# A minibinder against a DjlA N-terminal domain

A phenylalanine projects from a helix near the target's N-terminus, surrounded by alanines, valines and lysines. The target is a co-chaperone DjlA N-terminal domain-containing protein from Oceanospirillaceae, possibly represented by one domain only. Every structure and every gain, loss or tie described here is a computational estimate, not a measurement.

Target sequence: MAFFSKVKEAAQQFKEAVTTEVSKFKNKEFLDGAMAICAWVAAADGDISSEEKSKMAGYVKQSDALKVFDQNKVIERFNYFAEKFEFDASIGKGEALQAIERAVEKNPSCSRILVQVGIAIGKADGDFDANEKKVISDVCIALGLTASEFDI

Starting binder, 68 residues: SREARLLEMARSPEGYVELRRQFDEQADIVLRRADEAEKNGEDAEEEVAEEFEELRLLYEAVMAFLNQ

That phenylalanine is the target's Phe14. The binder's second and third helices lie along its helix, while the binder's first turn between helices and its C-terminus approach the target's Ile113 and Gln116. Each round modifies the best design so far, initially the starting binder, and is compared with it. Changed residues are the binder's; their contact partners are the target's.

## The Phe14 helix and its neighbours

Round 1, p.Asp35Thr/p.Phe52Thr, replaces a salt-bridge partner of Lys8 and a ring resting on Val7, Ala10 and Phe14. Predicted binding is weaker. The threonines only graze Lys8 and Val7, respectively, probably lacking the charge for one role and the bulk for the other.

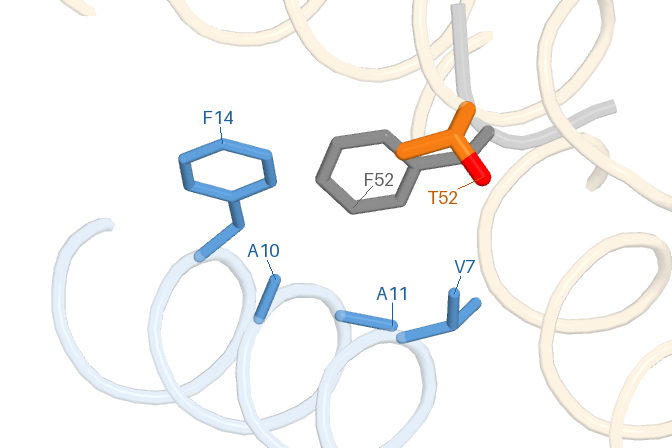
Binder p.Phe52Thr beside Val7, Ala10 and Phe14, with the old side chain gray, the new one orange and target residues blue. These views use one predicted model apiece and draw its polar contacts as dashes; a bond that most other predictions lack is treated as absent in the text.

In round 2, p.Tyr16Arg/p.Arg20Gln, the old tyrosine brushes Val22 and the old arginine lies against Val18. The variant comes out far behind in the prediction. Its pose shifts, Gln20 makes only glancing contacts, and Arg16 sits near Lys106, suggesting charge repulsion.

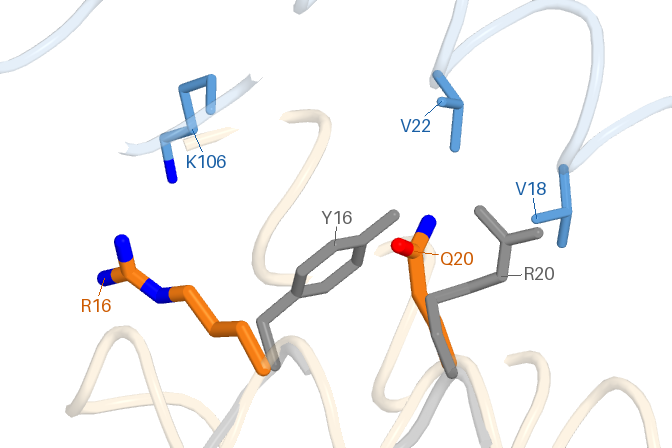
Changes p.Tyr16Arg/p.Arg20Gln near Val18, Val22 and Lys106, with the old binder laid onto the new pose.

Round 3, p.Phe65Val/p.Leu66His, alters residues touching Ile113 and the Glu21, Val22 and Phe25 patch, respectively. The calculation strongly disfavors it. Val65 retains Ile113, while His66 gains a backbone hydrogen bond to Ser109 but loses Val22. Reduced hydrophobic coverage may outweigh the new bond.

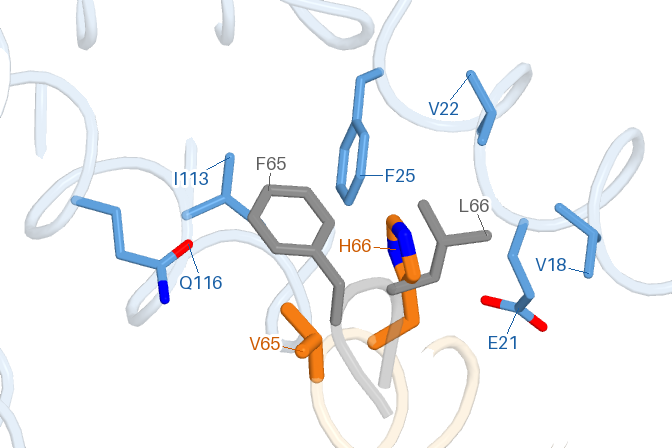
Changes p.Phe65Val/p.Leu66His beside Glu21, Val22, Phe25 and Ile113.

Round 4 introduces p.Leu55Arg/p.Met63Gln, where leucine meets Ala11 and Phe14, and methionine meets Val18 and Glu21. The design is predicted to bind much more weakly. No reliable arrangement emerges, plausibly because polar groups now face a largely nonpolar surface.

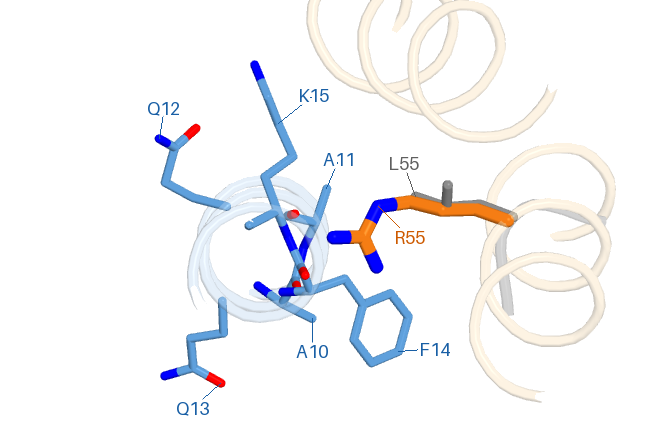
Change p.Leu55Arg near Ala11 and Phe14, with the variant laid onto the earlier pose.

## From the target's N-terminus to Val18

Round 5 combines p.Glu14Asn/p.Asp35Val/p.Ala37Gly/p.Glu45Arg. Binder Glu14 skims the target's Tyr59 and Ala120, Asp35 pairs with Lys8, Ala37 touches Phe4, and Glu45 touches Phe3 and Phe4. The result is inferior by the score. Arg45 keeps both rings, but the Lys8 pairing disappears again, and glycine may destabilize the helix.

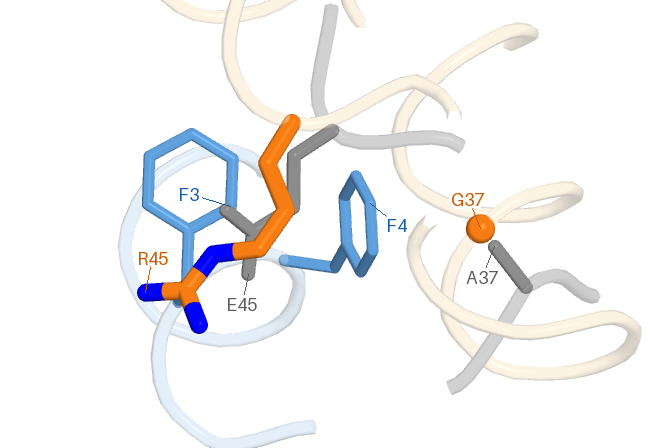
Changes p.Ala37Gly/p.Glu45Arg beside Phe3 and Phe4.

Round 6 tests p.Arg20Asp/p.Phe23Tyr/p.Ala34Met/p.Tyr59Asn. Arg20 contacts Val18, Ala34 contacts Phe4 and Lys8, and both aromatic residues touch Phe14 and Val18. Predicted binding is far weaker. The complex cannot be modelled with confidence; removing the ring at 59 is one candidate cause among four.

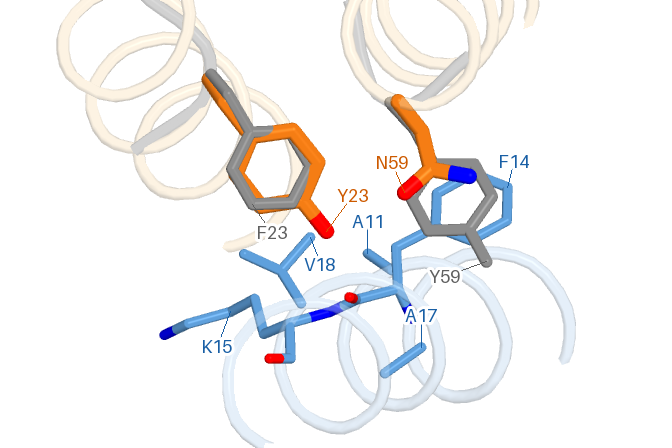
Changes p.Phe23Tyr/p.Tyr59Asn near Phe14 and Val18, with the variant laid onto the earlier pose.

In round 7, p.Leu31Trp/p.Val48Trp/p.Leu55Gly/p.Phe65Ala, the original side chains cover Lys8 and Ala11, Phe3 through Val7, Ala11 and Phe14, and Ile113, respectively. This design falls far behind in the prediction. Trp31 loses Ala11 and Trp48 loses Val7, while Gly55 and Ala65 scarcely reach the target. Extra bulk at some positions apparently cannot compensate for gaps at others.

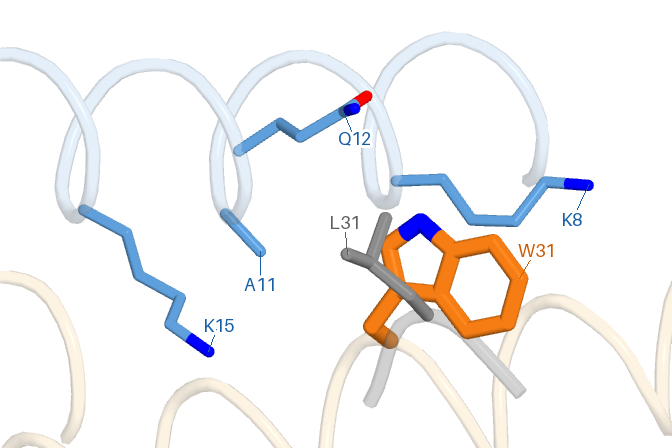
Change p.Leu31Trp beside Lys8, Ala11 and Gln12.

## The two ends of the interface and its centre

Round 8, p.Pro13Glu/p.Glu38Gln, replaces a proline against Gln116 and Val117 and a glutamate that touches Phe4 and pairs with Lys8. It is disfavored by the calculation. Glu13 hydrogen-bonds to the target's Tyr59 and Ser63 but leaves Val117, and neutral Gln38 forfeits the salt bridge. The new bonds may not repay those losses.

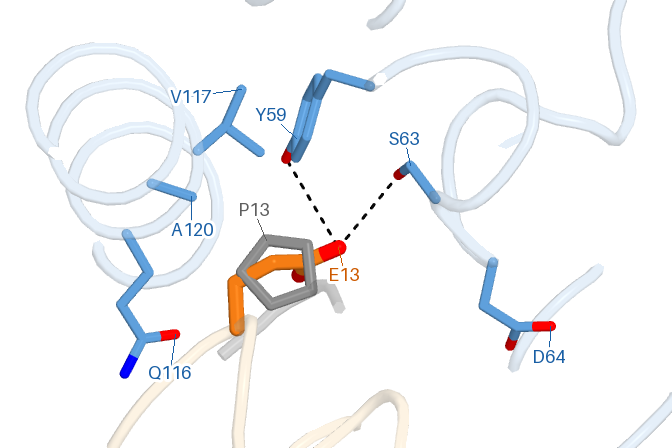
Change p.Pro13Glu among the target's Tyr59, Ser63, Gln116, Val117 and Ala120.

Round 9 brings p.Tyr16Phe/p.Val17Leu/p.Arg56Lys/p.Tyr59Phe. The first two residues lightly touch Val22 and Gln62; the others both contact Phe14. The variant is predicted to bind more weakly. Lys56 and Phe59 keep their partners, while Phe16 and Leu17 now meet Asp64. Nonpolar groups beside a carboxylate could be costly, but the contacts offer no clear explanation.

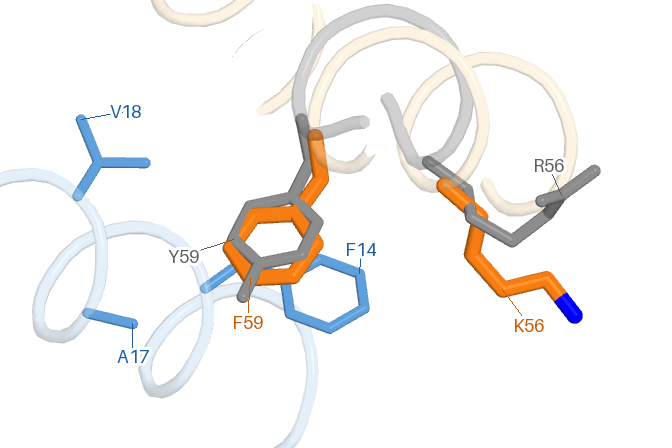
Changes p.Arg56Lys/p.Tyr59Phe beside Phe14, Ala17 and Val18.

For round 10, p.Ala34Leu/p.Gln68Glu, the alanine borders Phe4 and Lys8, and the glutamine lies against Arg112 and Ile113 while hydrogen-bonding to Gln116. The pair is markedly inferior by the score. Leu34 adds Val7, but Glu68 nearly disengages and binder Arg11 also loses its Gln116 bond, suggesting that this end loosens.

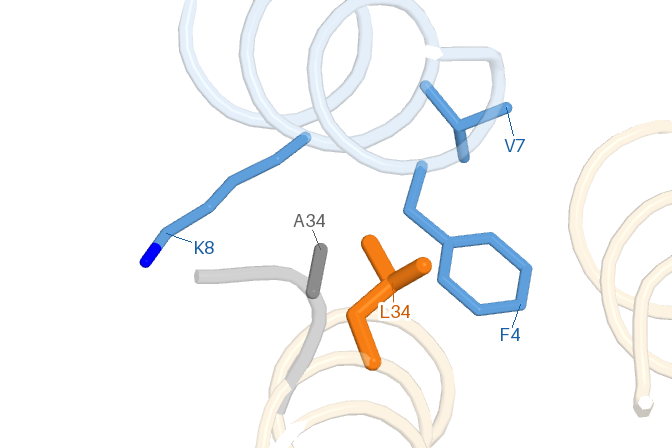
Change p.Ala34Leu beside Phe4, Val7 and Lys8.

Round 11, p.Phe23His/p.Asp24Asn/p.Tyr59Arg/p.Phe65Tyr, alters two rings over Phe14 and Val18, an aspartate without a stable partner, and the ring on Ile113. The calculation heavily disfavors it. As in round 6, more polar residues at 23 and 59 accompany an uncertain binding mode, hinting that this surface needs hydrophobic cover.

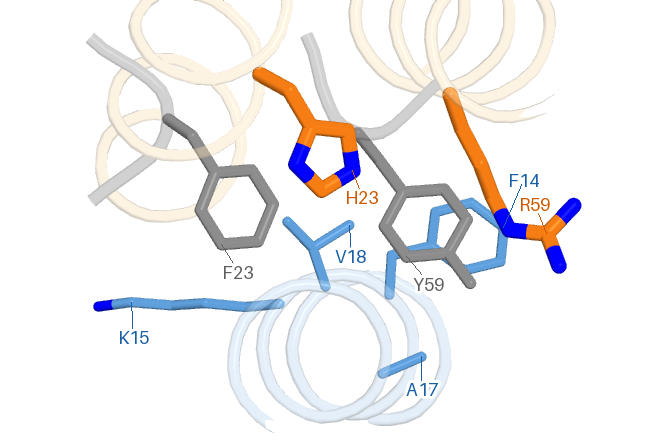
Changes p.Phe23His/p.Tyr59Arg near Phe14, Lys15, Ala17 and Val18.

Round 12 applies p.Pro13Ala/p.Glu45Leu/p.Phe65Ile/p.Leu66Arg to residues contacting Val117 and Gln116, Phe3 and Phe4, Ile113, and Glu21 through Phe25, respectively. Predicted binding is much weaker. Ile65 adds Phe25, but Ala13 loses Val117, Leu45 loses Phe4, and Arg66 retains only Glu21. Like histidine, arginine at 66 seems poorly suited to covering Val22.

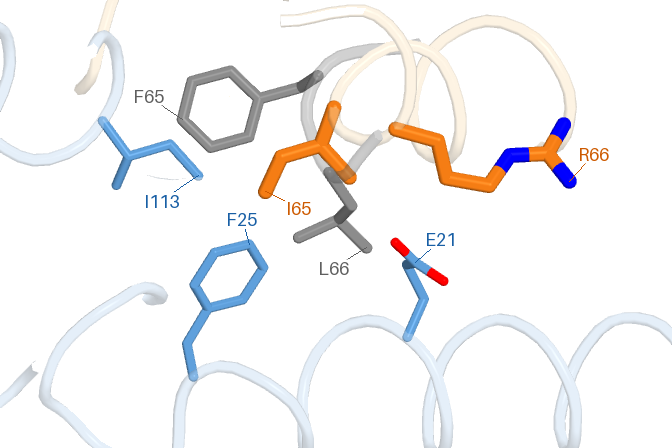
Changes p.Phe65Ile/p.Leu66Arg near Glu21, Phe25 and Ile113, with the old binder laid onto the new pose.

## The outer surface and the Val18 edge

Neither residue replaced in round 13, p.Lys39Glu/p.Glu51Leu, has a lasting target contact. The design comes out behind in the prediction. The replacements have none either, so contacts leave the result unexplained.

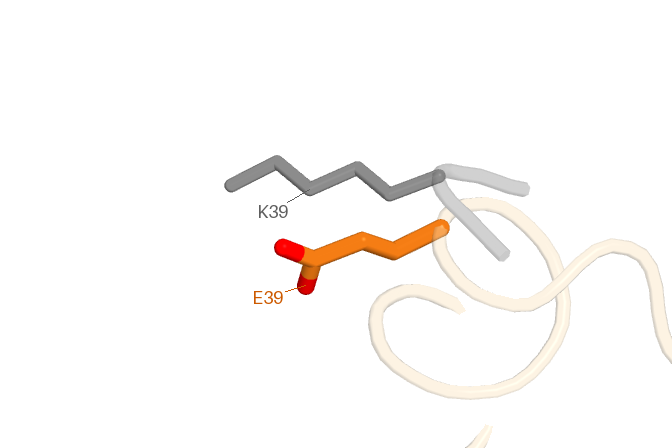
Change p.Lys39Glu, with no target residue close enough to be drawn.

Round 14, p.Arg20Met/p.Ala64Leu, changes a neighbour of Val18 and an alanine with no consistent partner. It is inferior by the score. Met20 keeps Val18 and Leu64 stays unengaged, so the interface reveals no cause.

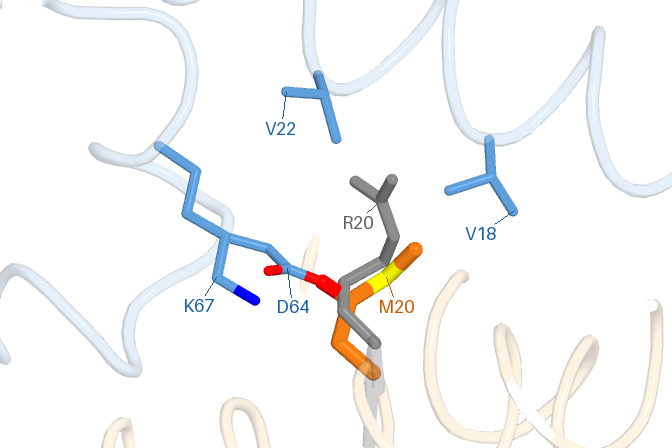
Change p.Arg20Met near Val18, Val22 and Asp64.

## Around Gln116 and Val18

In round 15, p.Arg11Lys/p.Pro13Leu, the arginine has a backbone hydrogen bond to Gln116 and a salt bridge with Asp151, and the proline touches Gln116 and Val117. The variant is predicted to bind more tightly and becomes the best design so far. Lys11 keeps the hydrogen bond without the salt bridge, while Leu13 reaches Ala65, Val117 and Ala120. Leucine plausibly fills this nonpolar patch better than proline, glutamate or alanine, although it is not tested alone.

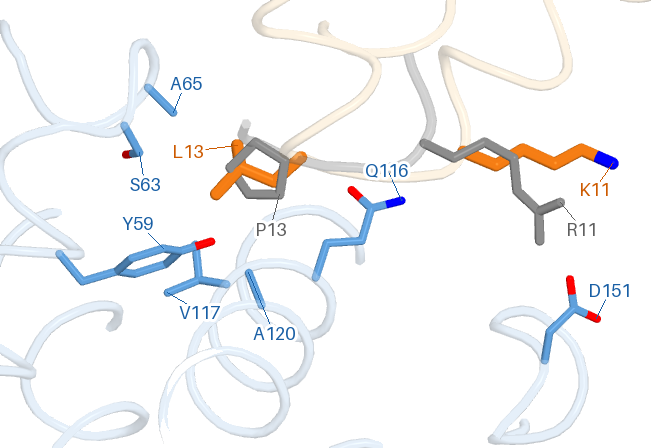
Changes p.Arg11Lys/p.Pro13Leu near Ala65, Gln116, Val117, Ala120 and Asp151.

On that background, round 16 makes p.Ala10Val/p.Gln68Met, replacing a faint Gln116 contact and the glutamine that engages Arg112, Ile113 and Gln116. It comes out far behind in the prediction. Val10 has no persistent partner and Met68 keeps only Arg112. As in round 10, losing the glutamine's hydrogen bond may contribute.

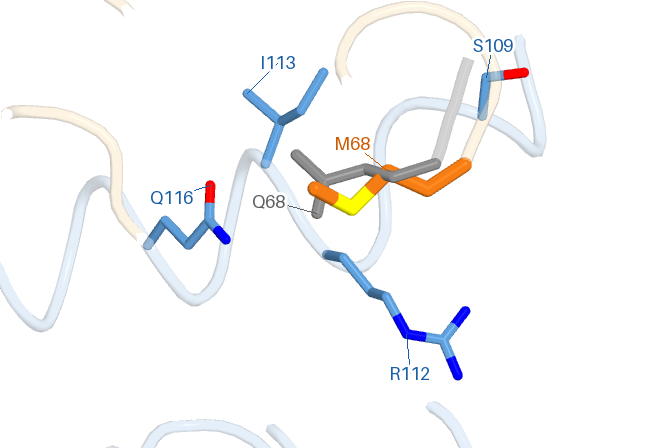
Change p.Gln68Met beside Arg112, Ile113 and Gln116.

Round 17 adds p.Arg5Glu/p.Arg20Met/p.Ile29Val/p.Glu60Asn to the round 15 design; of these residues, only Arg20 steadily touches the target, at Val18. The calculation favors the variant, and all four changes are kept. Met20 preserves that contact, and binder Leu31 gains Gln12. The contacts do not clearly explain the gain, and Met20 cannot be credited alone, having also appeared in the disfavored round 14.

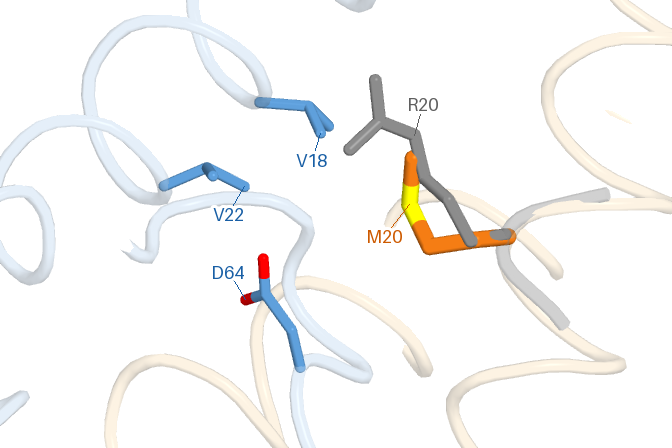
Change p.Arg20Met near Val18, Val22 and Asp64.

## What the target asks of a binder

The round 17 design, which also carries both round 15 changes, is the overall best. It is far superior to the start by the score, with a confidently modelled interface.

Final sequence: SREAELLEMAKSLEGYVELMRQFDEQADVVLRRADEAEKNGEDAEEEVAEEFEELRLLYNAVMAFLNQ

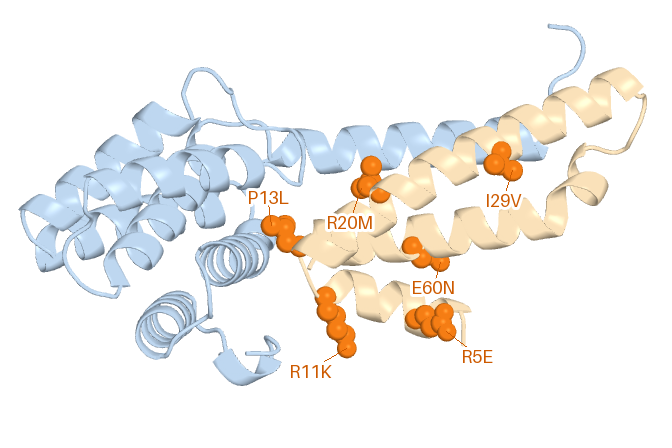
The final complex, with the target pale blue, the binder pale orange and side chains differing from the start as orange spheres.

Because changes always come in groups, individual preferences remain inferences. The predictions favor a continuous hydrophobic face against the target's Val7, Ala11, Phe14 and Val18: aromatic rings at binder positions 23, 52 and 59, with aliphatic side chains at 31, 48, 55 and 63. Beyond it, they favor binder Leu66 against Val22, Phe65 against Ile113, and Leu13 in the patch formed by Ala65, Val117 and Ala120.

At the edges, they favor acidic binder residues at 35 and 38 facing Lys8, and hydrogen bonds to Gln116 from binder Gln68 and position 11. Salt bridges to the target's Lys15 and Asp151 appear dispensable, since the final design lacks both. The calculations argue against polar or very small replacements in the hydrophobic face, tryptophans at 31 and 48, positive charge near the target's Lys106, and trading nonpolar contact for a new hydrogen bond.